# Substitutions in a minibinder against ATP synthase subunit delta

The target was bacterial ATP synthase subunit delta, possibly a single domain of it: MTNSRAAIRYAKALLQQAQETNVLEAVAADMQEMATIIGGNEDFKSFLANPTLTATQKQAGFEAVFTAVQPLVAHTFKALLDNKRSGLTLAVAVAFTDLYEQAQGKANAVVTSAVALSESLEKEIKEKVAKLINKEVTITNLVDPSLLGGFILRVGDLQYNASVAAQLQQLEREFTNI

The starting binder had 77 residues: MKKKLKKLIKEVEQLLGRYRRRARKAKRALREFEENHPPDDKDSRRKLRKLRLNARIFEKLYEATEAHLKKLKKKLR

Computed backbone of the complex, before any changes:
Amino acid sequence: MTNSRAAIRYAKALLQQAQETNVLEAVAADMQEMATIIGGNEDFKSFLANPTLTATQKQAGFEAVFTAVQPLVAHTFKALLDNKRSGLTLAVAVAFTDLYEQAQGKANAVVTSAVALSESLEKEIKEKVAKLINKEVTITNLVDPSLLGGFILRVGDLQYNASVAAQLQQLEREFTNI
Amino acid sequence: MKKKLKKLIKEVEQLLGRYRRRARKAKRALREFEENHPPDDKDSRRKLRKLRLNARIFEKLYEATEAHLKKLKKKLR
Repeated sequence: MTNSRAAIRYAKALLQQAQETNVLEAVAADMQEMATIIGGNEDFKSFLANPTLTATQKQAGFEAVFTAVQPLVAHTFKALLDNKRSGLTLAVAVAFTDLYEQAQGKANAVVTSAVALSESLEKEIKEKVAKLINKEVTITNLVDPSLLGGFILRVGDLQYNASVAAQLQQLEREFTNI
Repeated sequence: MKKKLKKLIKEVEQLLGRYRRRARKAKRALREFEENHPPDDKDSRRKLRKLRLNARIFEKLYEATEAHLKKLKKKLR
């Protein structure tokens, strides 16, 4: 999934604030958890995006699920909500994880699939991508039940469809071909 | 009384019903996994944690929606 410019702006602001107040690692853990929970639950994702629900209901739902997040994370969600952008919550979490991993010399591999990845497939993707790009890789699995088949793999600005094997071969050509 | 408020209450009631059904499905999936006596290994513990989390999410969404509905109904009086 390609990150929106608005989501990137929120993620960059949160990253800067977390660095300035020395809570970067704790905020990053919260963002990764939010990406996993929201990205793995289509109904919760839809709840946050539903324009007919009130800000009060969305705040209550967020707080009920995320009971111990950093103050900066809670503040960021409140800002999204006040600007009627709570539907961007997942995208902000993914964009933050992208930026955080990039700053660590790592990569975030975002895999969108119709059902949650098995642990063995997740590990295989992680290992093969890490070998191809010569970096440590974090997997973020987003579940989109509307996907008819296959996977969408994104690493940085590159996005691939089809089987995992074909996606990894395409990535290899792009990083080794000059 | 407000026409818009009655419409919102009806929409929230429908949403509450959906979260109740999802919570029941999530609890059933958790119960079925536990009743199959999964081995005590890392893979099984990870799957159990995911099933428990999913059940908790829908339970909490149901609770938040129910509380909101109660507040809306008080405004109707």

The binder laid two helices across a hydrophobic patch formed by target Ile37, Phe44, Phe47, Leu53 and Val65. Polar target residues Asn41, Asp43, Thr54 and Gln57 also lined the site, along with an acidic pair, Glu119 and Glu122. All structures and binding outcomes here were predictions, untested by experiment.

## Threonine in place of Leu53

With threonine in place of binder Leu53, predicted binding was about unchanged, so the starting design remained the incumbent, or best so far. On helix 2, leucine had rested against target Ile37, which threonine only grazed. That contact apparently contributed little.

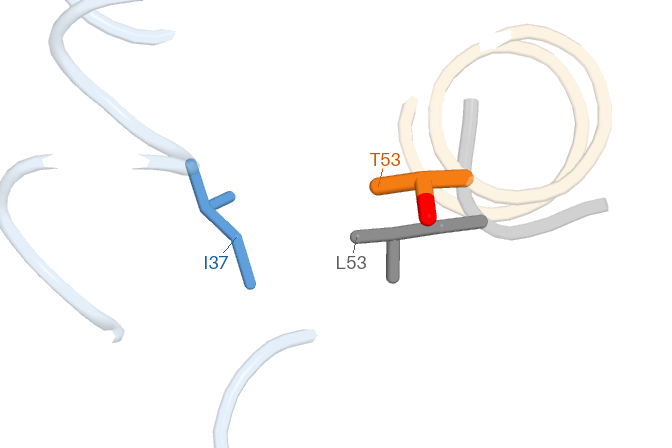
Threonine (orange) in place of binder Leu53 (gray), beside target Ile37 (blue). In every panel, a dashed line is a polar contact in that particular model; a bond that most other predictions lack is treated as absent in the text.

## Lysine in place of Ile57

In the mutant with lysine in place of Ile57, the binder's predicted hold was weaker. Isoleucine had nestled among target Ile37, Phe44 and Val65, and the mutant could not be placed reliably. Burying a charge among those hydrophobic groups was probably costly.

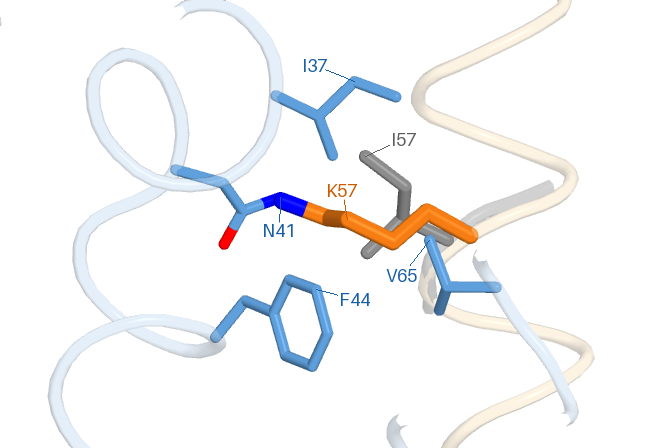
Lysine in place of Ile57, overlaid on the earlier pose, with target Ile37, Asn41, Phe44 and Val65.

## Lysines in place of Arg22 and Arg46

Introduced together, lysines in place of Arg22 and Arg46 improved predicted binding, and this mutant became the incumbent. Like the arginines, Lys22 on helix 1 paired with target Asp43, and Lys46 on helix 2 with target Glu119 and Glu122. These unchanged salt bridges did not explain the gain.

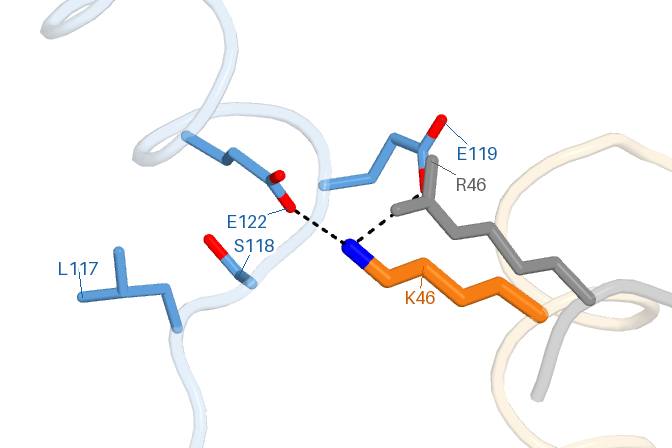
Lysine in place of Arg46, with target Leu117, Ser118, Glu119 and Glu122.

## Tryptophan in place of Lys46, lysine in place of His68

After tryptophan replaced Lys46 and lysine replaced His68, the binder was expected to bind far more loosely, and no dependable pose emerged. Tryptophan could not reproduce the salt bridges to target Glu119 and Glu122, while lysine removed a ring that had lain against target Gln57. Either could have been responsible.

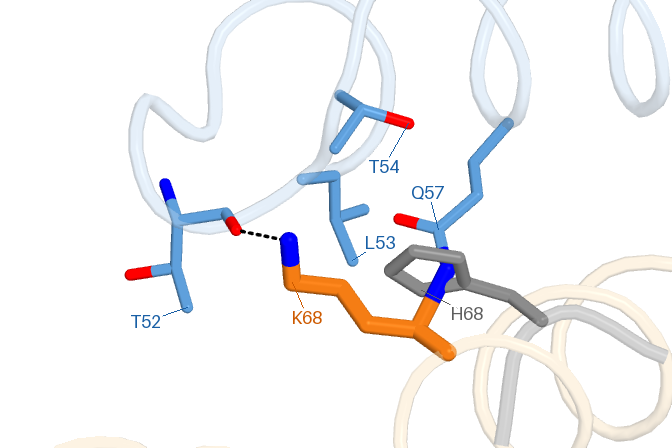
Lysine in place of His68, with target Thr52, Leu53, Thr54 and Gln57.

## Tyrosine in place of Arg18, glutamate in place of Arg56, leucine in place of Phe58

The computed effect on affinity of these three substitutions was detrimental. Tyr18 traded a salt bridge with target Asp43 for a hydrogen bond and packing, while Leu58 touched that aspartate as phenylalanine had. Glu56 lost arginine's hydrogen bonds to the backbone of target Ala64 and Val65. New contacts from binder Lys50 and Lys60 apparently did not compensate.

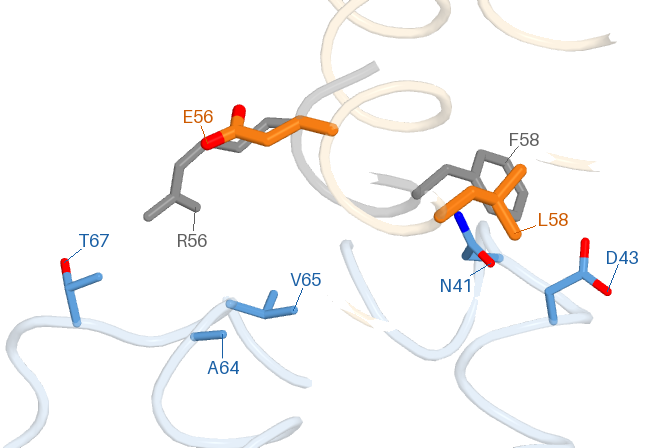
Leucine in place of Phe58 and glutamate in place of Arg56, with target Asn41, Asp43, Ala64 and Val65.

## Tyrosine in place of His68

With tyrosine in place of His68, predicted binding improved greatly, giving a new incumbent. In the previous one, histidine had touched only target Gln57, whereas tyrosine also reached target Leu53 and Thr54. The larger ring probably covered this end of the site more fully.

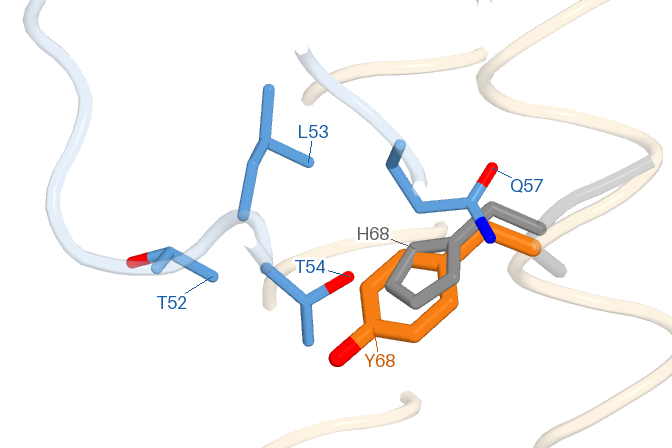
Tyrosine in place of His68, with target Thr52, Leu53, Thr54 and Gln57.

## Phenylalanine in place of Leu15

In the mutant with phenylalanine in place of Leu15, the modelled hold was far weaker and the pose uncertain. From helix 1, leucine had met target Leu53. A bulkier, rigid ring may not have fitted that space, despite being hydrophobic.

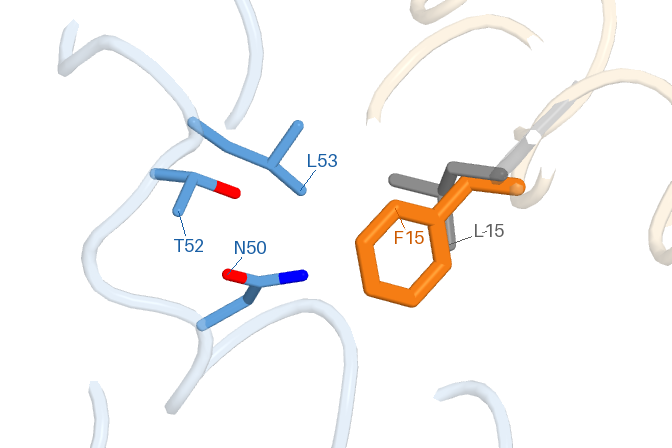
Phenylalanine in place of Leu15, with target Asn50, Thr52 and Leu53.

## Valine in place of Arg56, methionine in place of Leu61, leucine in place of Thr65

Introduced together, these substitutions severely impaired predicted binding and left no trustworthy pose. Valine could not supply arginine's hydrogen bonds to the target backbone, and methionine reshaped the side chain facing target Phe44 and Phe47. Binder Thr65 had merely brushed Phe47, but its replacement could not be ruled out as a cause.

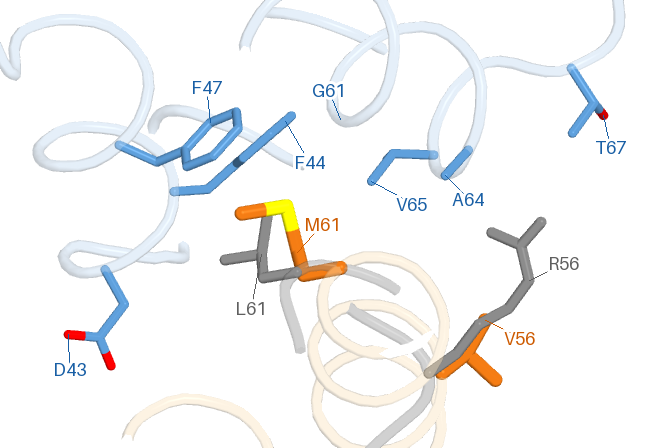
Methionine in place of Leu61 and valine in place of Arg56, with target Phe44, Phe47, Ala64 and Val65.

## Tyrosine in place of Lys22, lysine in place of Leu61

After tyrosine replaced Lys22 and lysine replaced Leu61, much looser binding was predicted, with the binder's position unresolved. Tyrosine removed a charge paired with target Asp43, and lysine brought one to where leucine had met target Phe44 and Phe47. Both changes plausibly hurt.

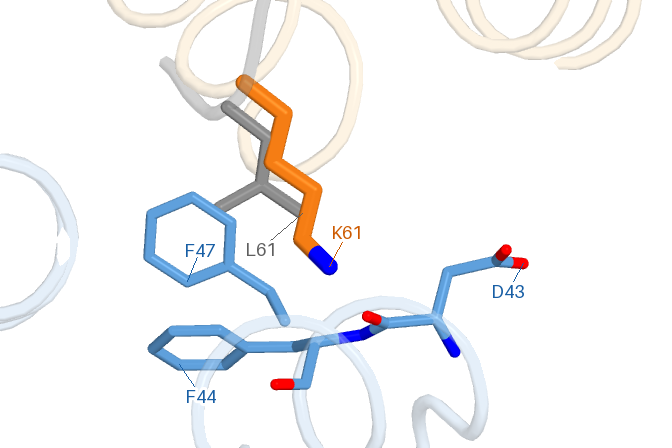
Lysine in place of Leu61, overlaid on the earlier pose, with target Asp43, Phe44 and Phe47.

## Valine in place of Ala64

The predicted effect on affinity of valine in place of binder Ala64 was beneficial, and it was carried forward. Alanine had scarcely reached target Gln57 and Gly61, while valine sat against target Phe47, Gln57 and Ala60, probably filling a gap. Farther away, binder Asp43 gained a hydrogen bond to target Ser120, and binder Lys46 one to the backbone of target Leu117.

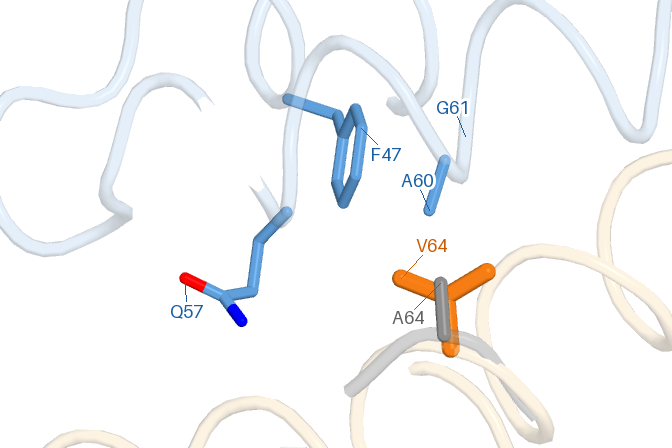
Valine in place of binder Ala64, with target Phe47, Gln57, Ala60 and Gly61.

## Alanine in place of Leu15

With alanine in place of Leu15, predicted binding fell far below the incumbent's. Alanine no longer reached target Leu53. Despite some gains elsewhere, binder Glu11, Tyr19 and Asp43 lost interactions with target Thr52, Phe47 and Ser120, respectively. Together with the phenylalanine result, this suggested that position 15 needed something close to leucine's size and shape.

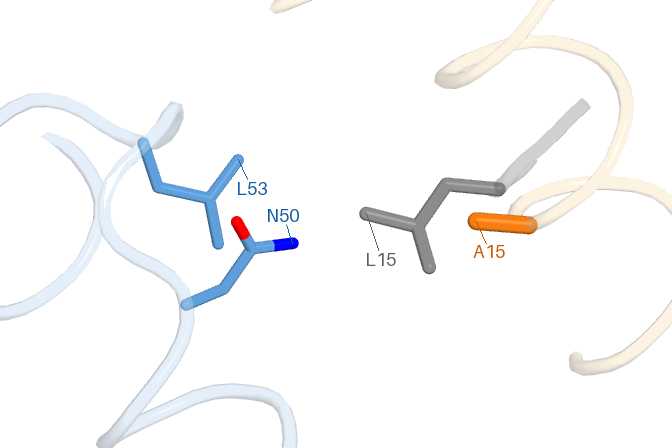
Alanine in place of Leu15, with target Asn50 and Leu53.

## Proline in place of Lys42, aspartate in place of Asn54, tyrosine in place of Phe58

In this triple mutant, the computed hold was stronger, making it the incumbent. Pro42 kept lysine's packing against target Glu119, and Asp54 kept asparagine's hydrogen bond to target Asn41. Tyr58 still lay against target Asp43 but added a hydrogen bond to it. That offered a plausible explanation, although the tyrosine was not tested alone.

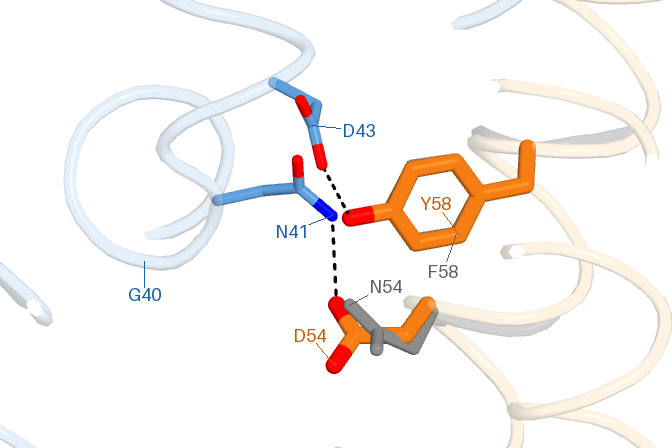
Tyrosine in place of Phe58 and aspartate in place of Asn54, with target Gly40, Asn41 and Asp43.

## Phenylalanines in place of Val12 and Asp43, valine in place of Leu53

Introduced into the binder, these substitutions impaired predicted binding. Phe12 pressed against target Thr52 and Leu53, where valine had only skimmed Thr52, but binder Glu11, Leu15 and Tyr19 lost their contacts, perhaps because the ring displaced helix 1. Phe43 gave up aspartate's hydrogen bonds to target Ser120 and the Glu119 backbone. Binder Val53 still met target Ile37.

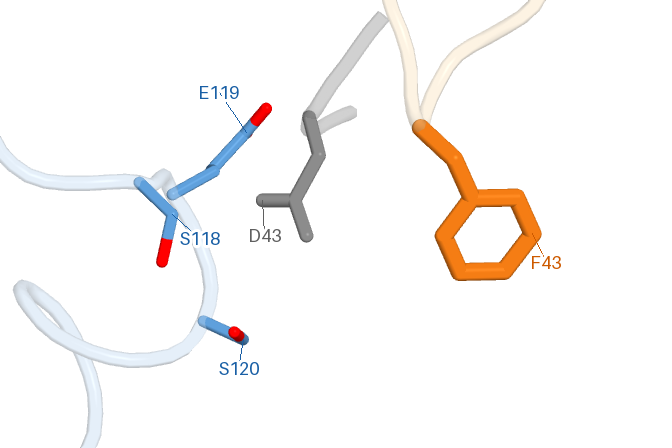
Phenylalanine in place of binder Asp43, with target Ser118, Glu119 and Ser120.

## Leucine in place of Lys46, methionine in place of Arg56, alanine in place of Leu61

After these substitutions, the binder was expected to bind much more loosely and could not be confidently positioned. They removed the charge facing target Glu119 and Glu122, the donor to the backbone of target Ala64 and Val65, and most of the side chain covering target Phe44 and Phe47. The individual costs could not be separated.

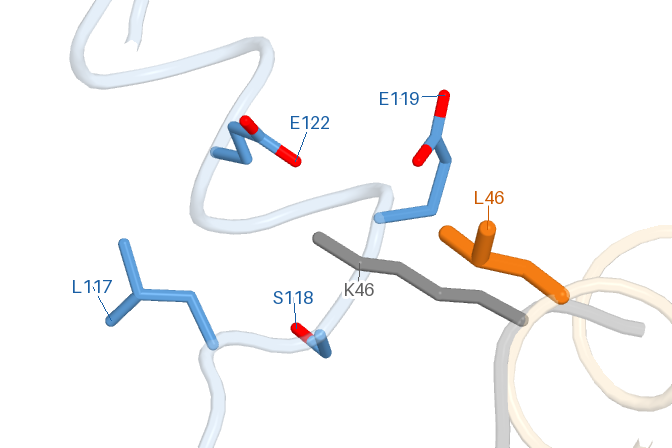
Leucine in place of Lys46, overlaid on the earlier pose, with target Leu117, Glu119 and Glu122.

## Phenylalanines in place of Arg18, Tyr58 and Leu61

Essentially no effect on affinity was predicted for these three phenylalanines, and the incumbent stayed. Phe18 and Phe58 leaned on target Asp43 without the former salt bridge and hydrogen bond. Phe61 retained leucine's contacts with target Phe44 and Phe47 and also reached target Gly61. Extra packing may have offset the polar losses, though neighbouring contacts shifted too.

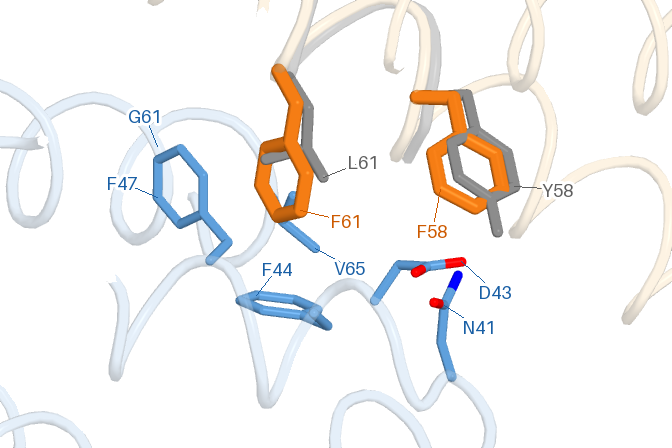
Phenylalanines in place of Leu61 and Tyr58, with target Asp43, Phe44, Phe47 and Gly61.

## Arginine in place of Lys22

With arginine in place of Lys22, predicted binding was about level with the incumbent's, so lysine remained. Both formed the salt bridge to target Asp43, although binder Lys50 lost touch with target Ala116 in the mutant. This hinted that the earlier gain from two lysines owed more to position 46, but the background had since changed.

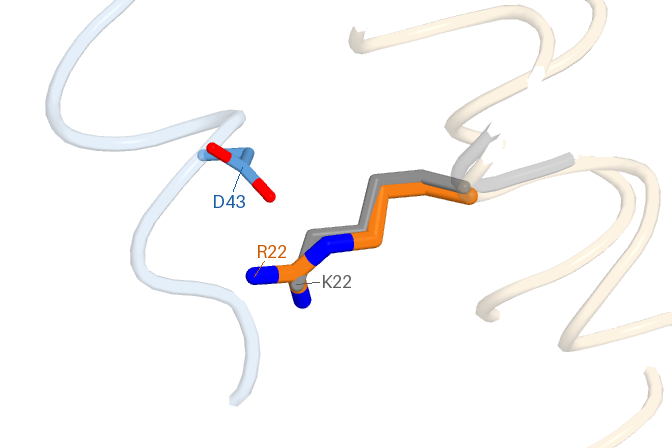
Arginine in place of Lys22, with target Asp43.

## The final design and what the target wanted

The best design combined Lys22, Pro42, Lys46, Asp54, Tyr58, Val64 and Tyr68, and was predicted to bind far better than the start, with a confidently modelled interface.

Its sequence was: MKKKLKKLIKEVEQLLGRYRRKARKAKRALREFEENHPPDDPDSRKKLRKLRLDARIYEKLYEVTEAYLKKLKKKLR

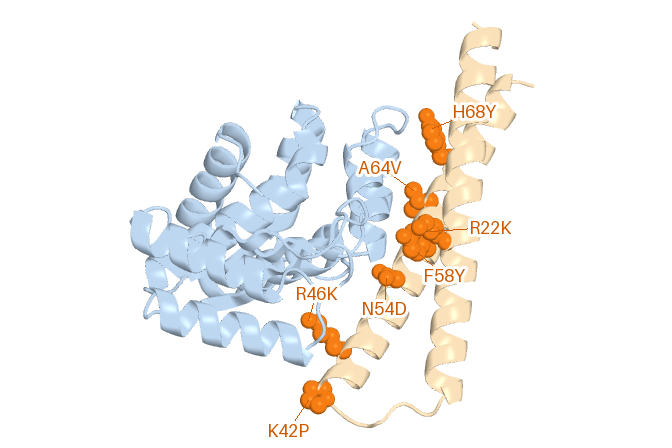
The final complex, with the target pale blue, the binder pale orange and the substituted side chains as orange spheres.

The predictions favored a closely fitted hydrophobic face on the binder: Leu15 against target Leu53, Ile57 against target Phe44, and Leu61 against target Phe44 and Phe47, where phenylalanine was also tolerated in one combination. The clearest gains came from extending this face with a small branched side chain at position 64 and tyrosine at 68.

Around that face, the favored binders kept positive residues at 22 and 46 facing target carboxylates, arginine at 56 to bond with the target backbone, and hydrogen-bonding groups at 43, 54 and 58, although this evidence came mostly from combined substitutions. The predictions argued against making position 15 much larger or smaller, stripping away the polar contacts at 46 and 56, or putting a charge into the hydrophobic face at 57 and probably 61.